# Side-chain changes in a nanobody against a Bacteroidales phage tail protein

Target, a phage tail protein from Bacteroidales: MAKIICNSIEFAFLSEIRLQVLDNVILKTGYDWKKLNVKEKPVYRSEINQADAGPVAEVSVTAVTDSDPDAILKQFSSFPIVLRMKTDKATFYVGSQEYPVITEISDDKIFDNYSFKCKSSV

Starting nanobody, numbered sequentially along the chain: QVQLQESGGGSVQAGGSLKLSCAASGRTSGRIAYGWFRQAPGQDREFVATISWKGYTLYADSVKGRFTISRDNAKNTGYLQMNSLKPEDTAVYYCAAFVYERRGGYKRETYWGQGTQVTVSS

Co-folded model of the target and the binder:
Amino acid sequence: MAKIICNSIEFAFLSEIRLQVLDNVILKTGYDWKKLNVKEKPVYRSEINQADAGPVAEVSVTAVTDSDPDAILKQFSSFPIVLRMKTDKATFYVGSQEYPVITEISDDKIFDNYSFKCKSSV
Amino acid sequence: QVQLQESGGGSVQAGGSLKLSCAASGRTSGRIAYGWFRQAPGQDREFVATISWKGYTLYADSVKGRFTISRDNAKNTGYLQMNSLKPEDTAVYYCAAFVYERRGGYKRETYWGQGTQVTVSS
Repeated sequence: MAKIICNSIEFAFLSEIRLQVLDNVILKTGYDWKKLNVKEKPVYRSEINQADAGPVAEVSVTAVTDSDPDAILKQFSSFPIVLRMKTDKATFYVGSQEYPVITEISDDKIFDNYSFKCKSSV
Repeated sequence: QVQLQESGGGSVQAGGSLKLSCAASGRTSGRIAYGWFRQAPGQDREFVATISWKGYTLYADSVKGRFTISRDNAKNTGYLQMNSLKPEDTAVYYCAAFVYERRGGYKRETYWGQGTQVTVSS
């Protein structure tokens, strides 16, 4: 199980992606990464599990924002996304066309608690 | 509960235009995202376009530039303007409404219309 505490988290919808290669994600012209304004550092976790087709990593990312009833991921939570995460040392991406990120949000009227989940090749 | 009434389907020659409407009624919170999906015989239902209550839009690549999704908040109605229609656009078109509920935490409900046939002849 790996755990990474990140400085920032951004997202893009799969439909906004032009190309994903060499651990990089390039958006279509006219689209930008959308930032979550987090109250605390977002946390990336991964765990390798055995599956029928061989081992896969199961990834979860958590983030907390102020509650926003108009948050874009509340409006489109069933649409698959990719995350861009940054640490002091690196930028990395979560999710892909093959393994898109699925979003769940728990809104307690004070905070939005985001849970992002996907699988990843090992 | 939300009920959706679709209209505007029909038959048209290739190159023609149609405008679909999706009127939402019943219990609505005012935070409705409208989506259009389509299903040709023997195919899975595919995403066409969506518009959020803040006006954010997403389009499938196959329709971008030809279809325009819009909404009229006063009428609780979503619209899909379909231009430059091709025989490949022939399908049953389904309206979806994604309704955001804040009470007791975040809950997003998805409602479907009964579908309207669009037929594009060469």

All structures and binding effects described here were inferred by computation, not observed in experiments.

1. The Phe98Tyr variant showed greatly reduced predicted binding compared with the starting nanobody, which remained the working design. Phe98, in CDR3, had rested against Phe79 in a target loop, and with tyrosine in its place the complex could not be modelled reliably. The two side chains differ only by a hydroxyl, which suggests that a polar group was poorly accommodated at this aromatic contact.

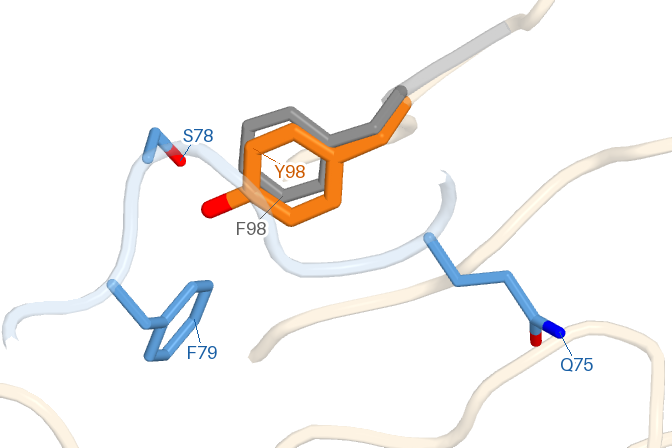
Phe98Tyr beside target Gln75, Ser78 and Phe79, with the old side chain in gray, the new one in orange and target residues in blue. Throughout, dashed lines are the polar contacts of just the one model drawn; some don't hold up in repeat predictions, and the text doesn't count them.

2. Within CDR2, the Tyr59Trp change increased the predicted affinity and was adopted into the working design. Tryptophan only grazed target Ser15, as tyrosine had, and binder Arg31 lost its hydrogen bond to the backbone of target Pro69. The contacts did not explain the gain.

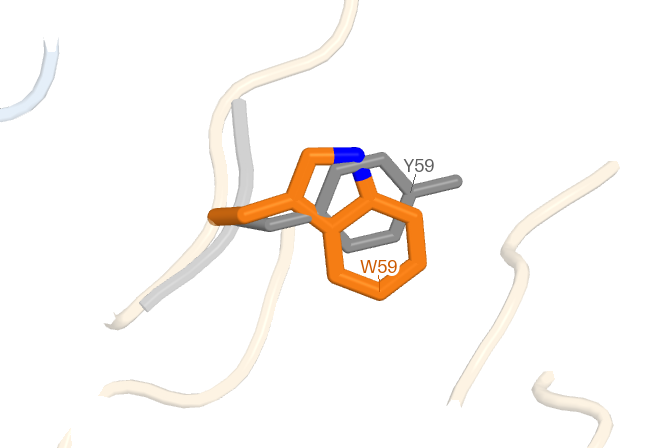
Tyr59Trp, with no target residue near enough to be drawn.

3. With Arg31Ile, Trp53His and Lys54Gln installed, the nanobody was expected to be a far inferior binder, and the changes were dropped. Arg31, in CDR1, had touched target Pro69 and formed a salt bridge with Asp70. In CDR2, Trp53 had hydrogen-bonded to Asp70, Lys54 had lain against it, and both had engaged target Gln75. The variant gave no dependable binding geometry. Removing positive charge around an acidic residue was a plausible cause, although no single change could be blamed.

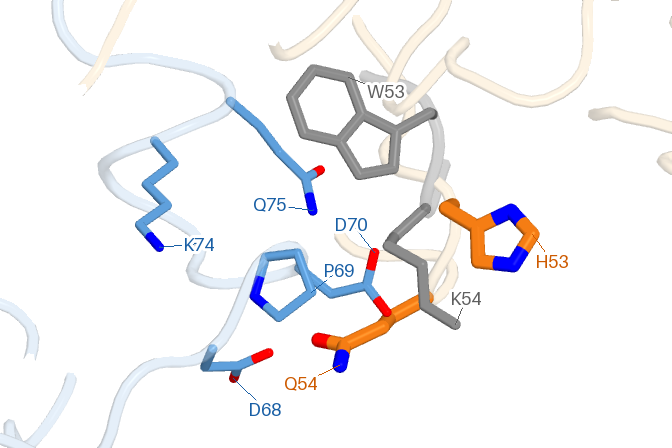
Trp53His and Lys54Gln near target Asp68, Pro69, Asp70, Lys74 and Gln75.

4. Tyr100Phe, in CDR3, was evaluated next. This variant was predicted to bind more weakly than the working design and was set aside. The ring still met target Pro69 and Lys74, but without its hydroxyl it could not hydrogen-bond to Asp107. In this setting, the bond appeared to be lost with nothing to replace it.

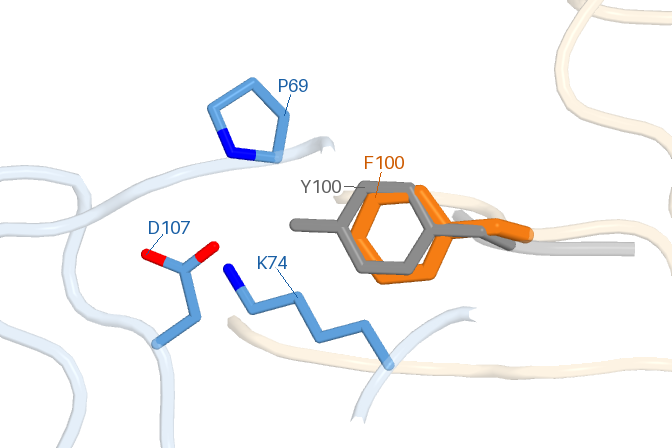
Tyr100Phe among target Pro69, Lys74 and Asp107.

5. The variant combining Ser52Asn, Leu58Met and Tyr106Asp showed much poorer computed binding and was discarded. In CDR2, Ser52 had hydrogen-bonded to target Gln75 and touched Phe76, while Leu58 had nestled against Phe13, Phe76 and Phe79. In CDR3, Tyr106 had lain along target Lys74 and Ile105, with hydrogen bonds to the Lys74 backbone and Ser77. No trustworthy complex emerged for the variant. Disturbing the fit to the phenylalanines or placing a carboxylate near target Asp107 might have been responsible, but the effects could not be separated.

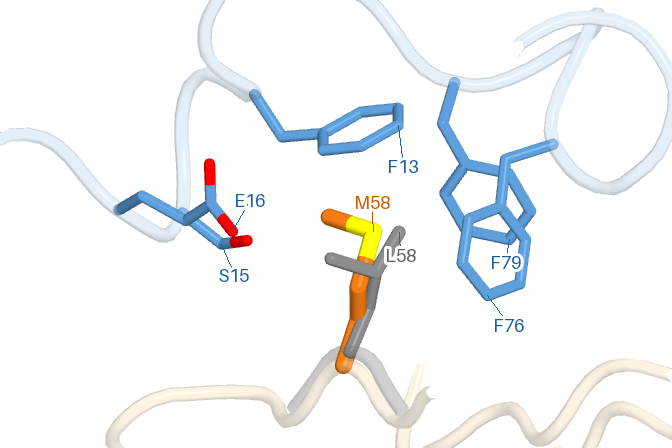
Leu58Met near target Phe13, Glu16, Phe76 and Phe79, with the variant laid onto the earlier design's pose.

6. Together, Thr50Tyr, Tyr56Leu and Arg108Thr left the predicted affinity about the same, so the working design stood. In CDR2, Tyr50 kept threonine's contacts with target Phe76 and Phe79 and also reached Gln75, hydrogen-bonding to its backbone. Leu56 retained Phe76 but lost Ile72. In CDR3, Thr108 preserved arginine's hydrogen bond to target Ser77. Elsewhere, binder Lys54 lost its backbone bond to Gln75, and binder Arg102 came close to the similarly charged target Lys74. Gains and losses may have offset one another.

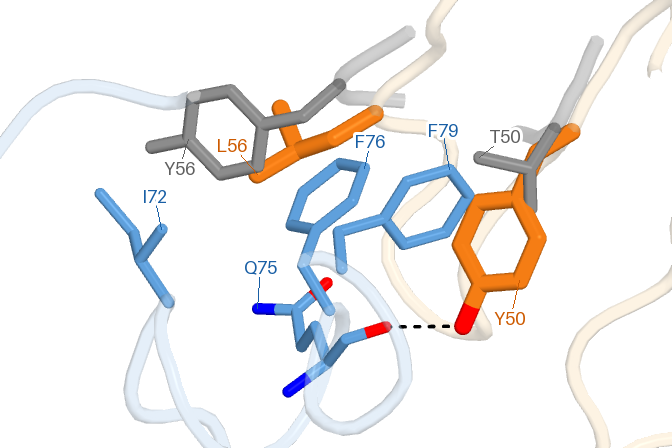
Thr50Tyr and Tyr56Leu beside target Ile72, Gln75, Phe76 and Phe79.

7. Carrying Tyr56Asp, Tyr106Glu and Arg108Lys, the nanobody was modelled as an inferior binder, and none of these changes was kept. Asp56 touched target Phe76 but no longer Ile72. Glu106 traded tyrosine's contacts with target Lys74, Ser77 and Ile105 for a hydrogen bond to the Asp107 backbone, and Lys108 bonded to Ser78 instead of Ser77. Binder Tyr100 also drew away from Pro69 and Lys74. New polar links, including a salt bridge from binder Arg103 to target Asp107, apparently did not make up for the lost packing.

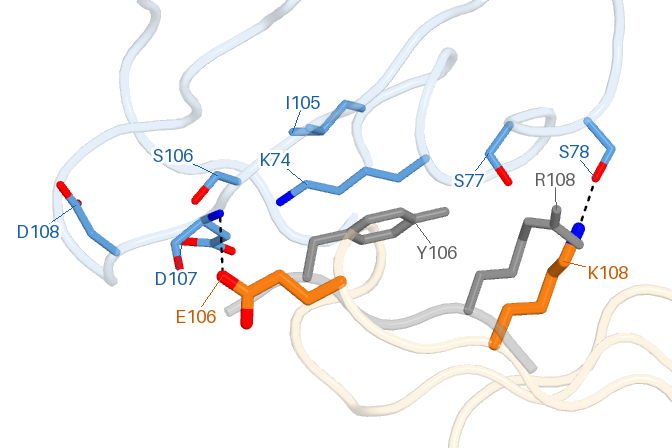
Tyr106Glu and Arg108Lys near target Lys74, Ser77, Ser78, Ile105 and Asp107.

8. Ile32Tyr, Tyr100Phe and Tyr106Ser were evaluated together. This variant was predicted to bind more strongly and became the working design. In CDR1, Tyr32 brushed target Gln75, where isoleucine had made no lasting contact. Phe100 gave up Pro69 and the hydrogen bond to Asp107, lying instead against target Lys74, Ile105 and Asp107. Binder Ser106 lost tyrosine's contacts but touched the target's own Ser106 and hydrogen-bonded to the Asp107 backbone. Elsewhere, binder Ala33 settled against Gln75 as binder Ser52 released it, and binder Tyr56 reached target Phe13 and Glu16. Since Tyr100Phe alone had been unfavorable, its accompanying changes seemed to matter. The small serine may have left the ring room to reach Ile105, but no change could be credited individually.

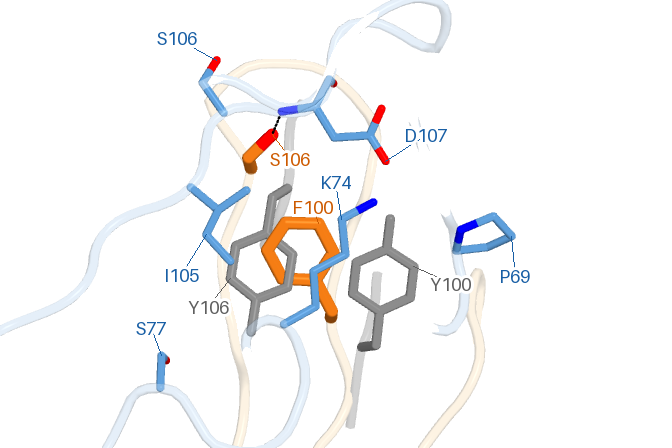
Tyr106Ser and Tyr100Phe near target Lys74, Ser77, Ile105, Ser106 and Asp107.

9. The Tyr56Leu variant showed essentially unchanged predicted binding, and tyrosine was retained. Tyr56 had by now been lying against target Phe13, Lys34 and Ile72, with hydrogen bonds to Glu16 and Lys34. Leucine exchanged all of these for contact with Phe76, while binder Ser52 and Trp53 regained hydrogen bonds to target Gln75 and Asp70, respectively. Tyrosine's polar bonds therefore seemed dispensable when a hydrophobic replacement found other packing.

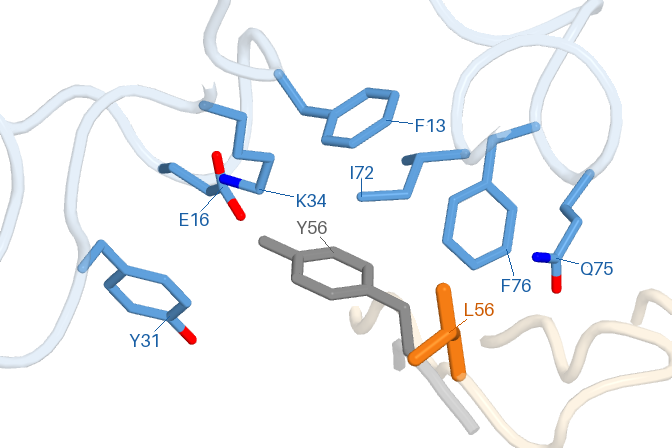
Tyr56Leu among target Phe13, Glu16, Lys34, Ile72 and Phe76.

10. At the same position, the Tyr56Gln change decreased the computed affinity and was not adopted. Glutamine kept only the contact with target Ile72, reproducing neither tyrosine's hydrogen bonds nor its packing with Phe13 and Lys34. Taken with the leucine result and the earlier variant containing Asp56, this suggested that the site preferred a substantial nonpolar surface.

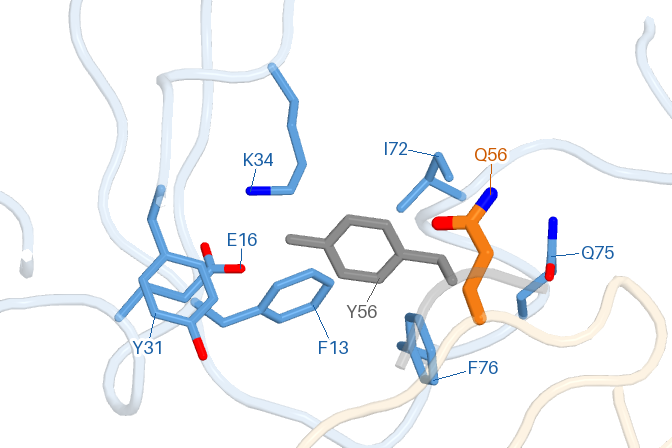
Tyr56Gln among target Phe13, Glu16, Lys34, Ile72 and Phe76.

11. With Tyr32Thr, Ala33Arg and Ser106Phe in place, the nanobody was expected to be a much poorer binder, and the working design was left as it was. Thr32 had no persistent target contact. Ala33, in CDR1, had fitted against target Gln75 and Phe76, whereas arginine bonded to the Gln75 backbone and extended across Phe76 and Phe79. Phe106 touched target Lys74 but lost serine's bond to the Asp107 backbone, and binder Tyr56 parted from Phe13 and Glu16. A charge against the phenylalanines could have been costly, though the other changes may also have contributed.

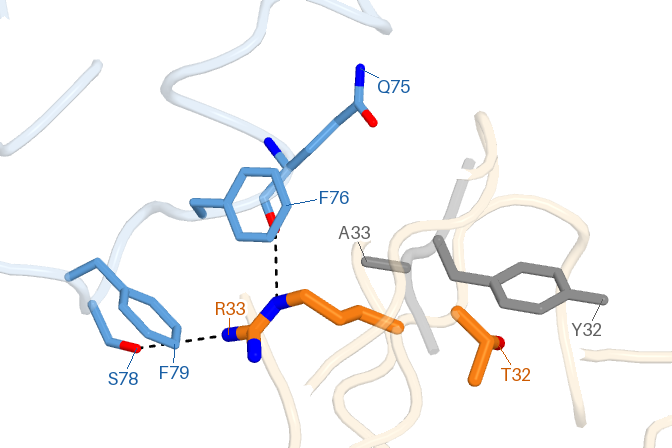
Ala33Arg and Tyr32Thr near target Gln75, Phe76, Ser78 and Phe79.

12. Thr50Arg was evaluated alone. This variant was predicted to bind far more weakly than the working design and was rejected. Like the earlier Tyr50, arginine kept contact with target Phe76 and Phe79 and added a hydrogen bond to the Gln75 backbone. In CDR3, however, Phe98 lost its packing with target Phe79, as did Phe100 with Asp107 and Arg102 with Lys109. Because a bulky tyrosine had been tolerated in another combination, the likelier problem was a long, charged side chain in a hydrophobic site.

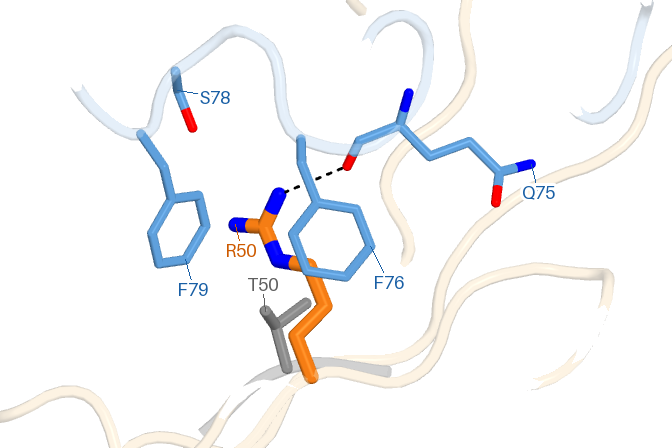
Thr50Arg beside target Gln75, Phe76, Ser78 and Phe79.

13. The Lys54Gly variant showed about the same modelled binding, and lysine stayed in the working design. Lys54 had leaned against target Asp70, whereas glycine made no stable contact. The side chain thus appeared to contribute little at this stage.

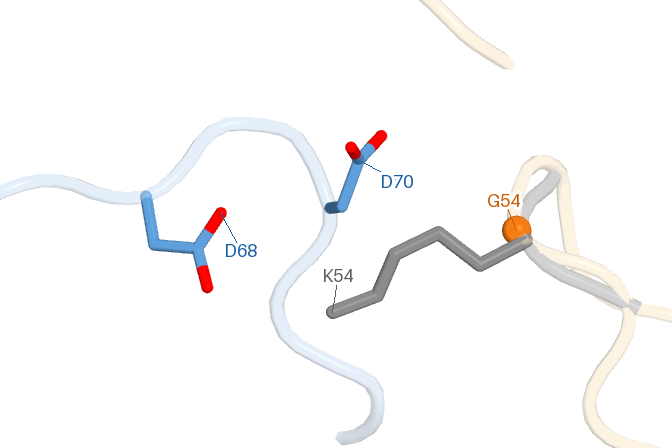
Lys54Gly near target Asp68 and Asp70.

14. Within CDR1, the Tyr32Asp change sharply decreased the predicted affinity and was not carried forward. Aspartate lost tyrosine's slight contact with target Gln75, which hardly accounted for so large an effect. However, binder Ala33 and Trp53 also lost interactions with Gln75, and binder Tyr56 left Phe13, while binder Arg31 and Ser52 regained earlier hydrogen bonds. A similar shift had accompanied Thr32, so Tyr32 may have acted indirectly by supporting the neighboring loops.

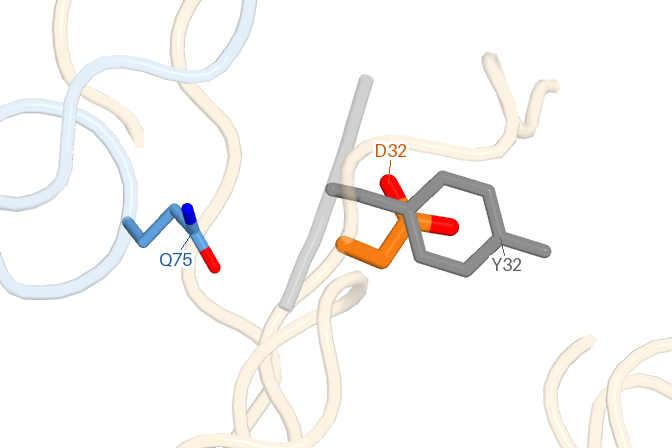
Tyr32Asp near target Gln75.

15. With Arg103Asp installed in CDR3, the nanobody was predicted to be a superior binder, and this variant became the working design. Arginine had held no lasting contact with the target, whereas aspartate formed a salt bridge with Lys109 in a target loop. Binder Arg108 also packed more closely with target Ser77. Reversing the charge probably turned an unproductive position near a lysine into a complementary one.

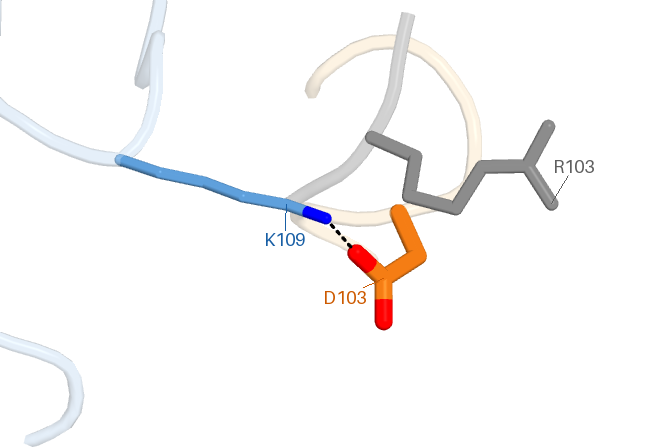
Arg103Asp beside target Lys109.

The best design overall carried Ile32Tyr, Tyr59Trp, Tyr100Phe, Arg103Asp and Tyr106Ser. It was predicted to bind far better than the starting nanobody, and its interface was modelled with confidence.

Final nanobody: QVQLQESGGGSVQAGGSLKLSCAASGRTSGRYAYGWFRQAPGQDREFVATISWKGYTLWADSVKGRFTISRDNAKNTGYLQMNSLKPEDTAVYYCAAFVFERDGGSKRETYWGQGTQVTVSS

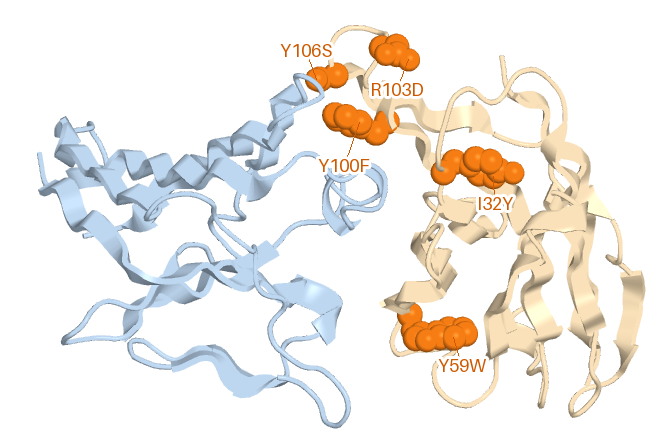
The whole final complex, with the target in pale blue, the binder in pale orange and the side chains that differ from the start as orange spheres.

For this target, the predictions favored a largely nonpolar cover over Phe76 and Phe79, supplied by binder Ala33, Phe47, Thr50, Ser52, Leu58 and Phe98. Beside it, binder position 56 suited tyrosine or leucine. The backbones of binder Ala33 and Trp53 held target Gln75, apparently helped by the aromatic Tyr32. Along the target strand from Ile105 to Asp107, binder Phe100 was favored in combination with a small Ser106 and Tyr32, but not on its own. Trp59 was also preferred, for no evident reason.

Around this center, the predictions favored matched charges: binder Arg31 with target Asp70, Asp61 with Lys28, Arg102 with Asp107, and Asp103 with Lys109. Only the last pairing was tested by a single change, and binder Lys54 seemed optional even though it bridged to Asp70 in the final model. The substitutions to avoid were a hydroxyl on the ring at binder position 98, arginine at 50 and possibly 33, glutamine at 56 and aspartate at 32.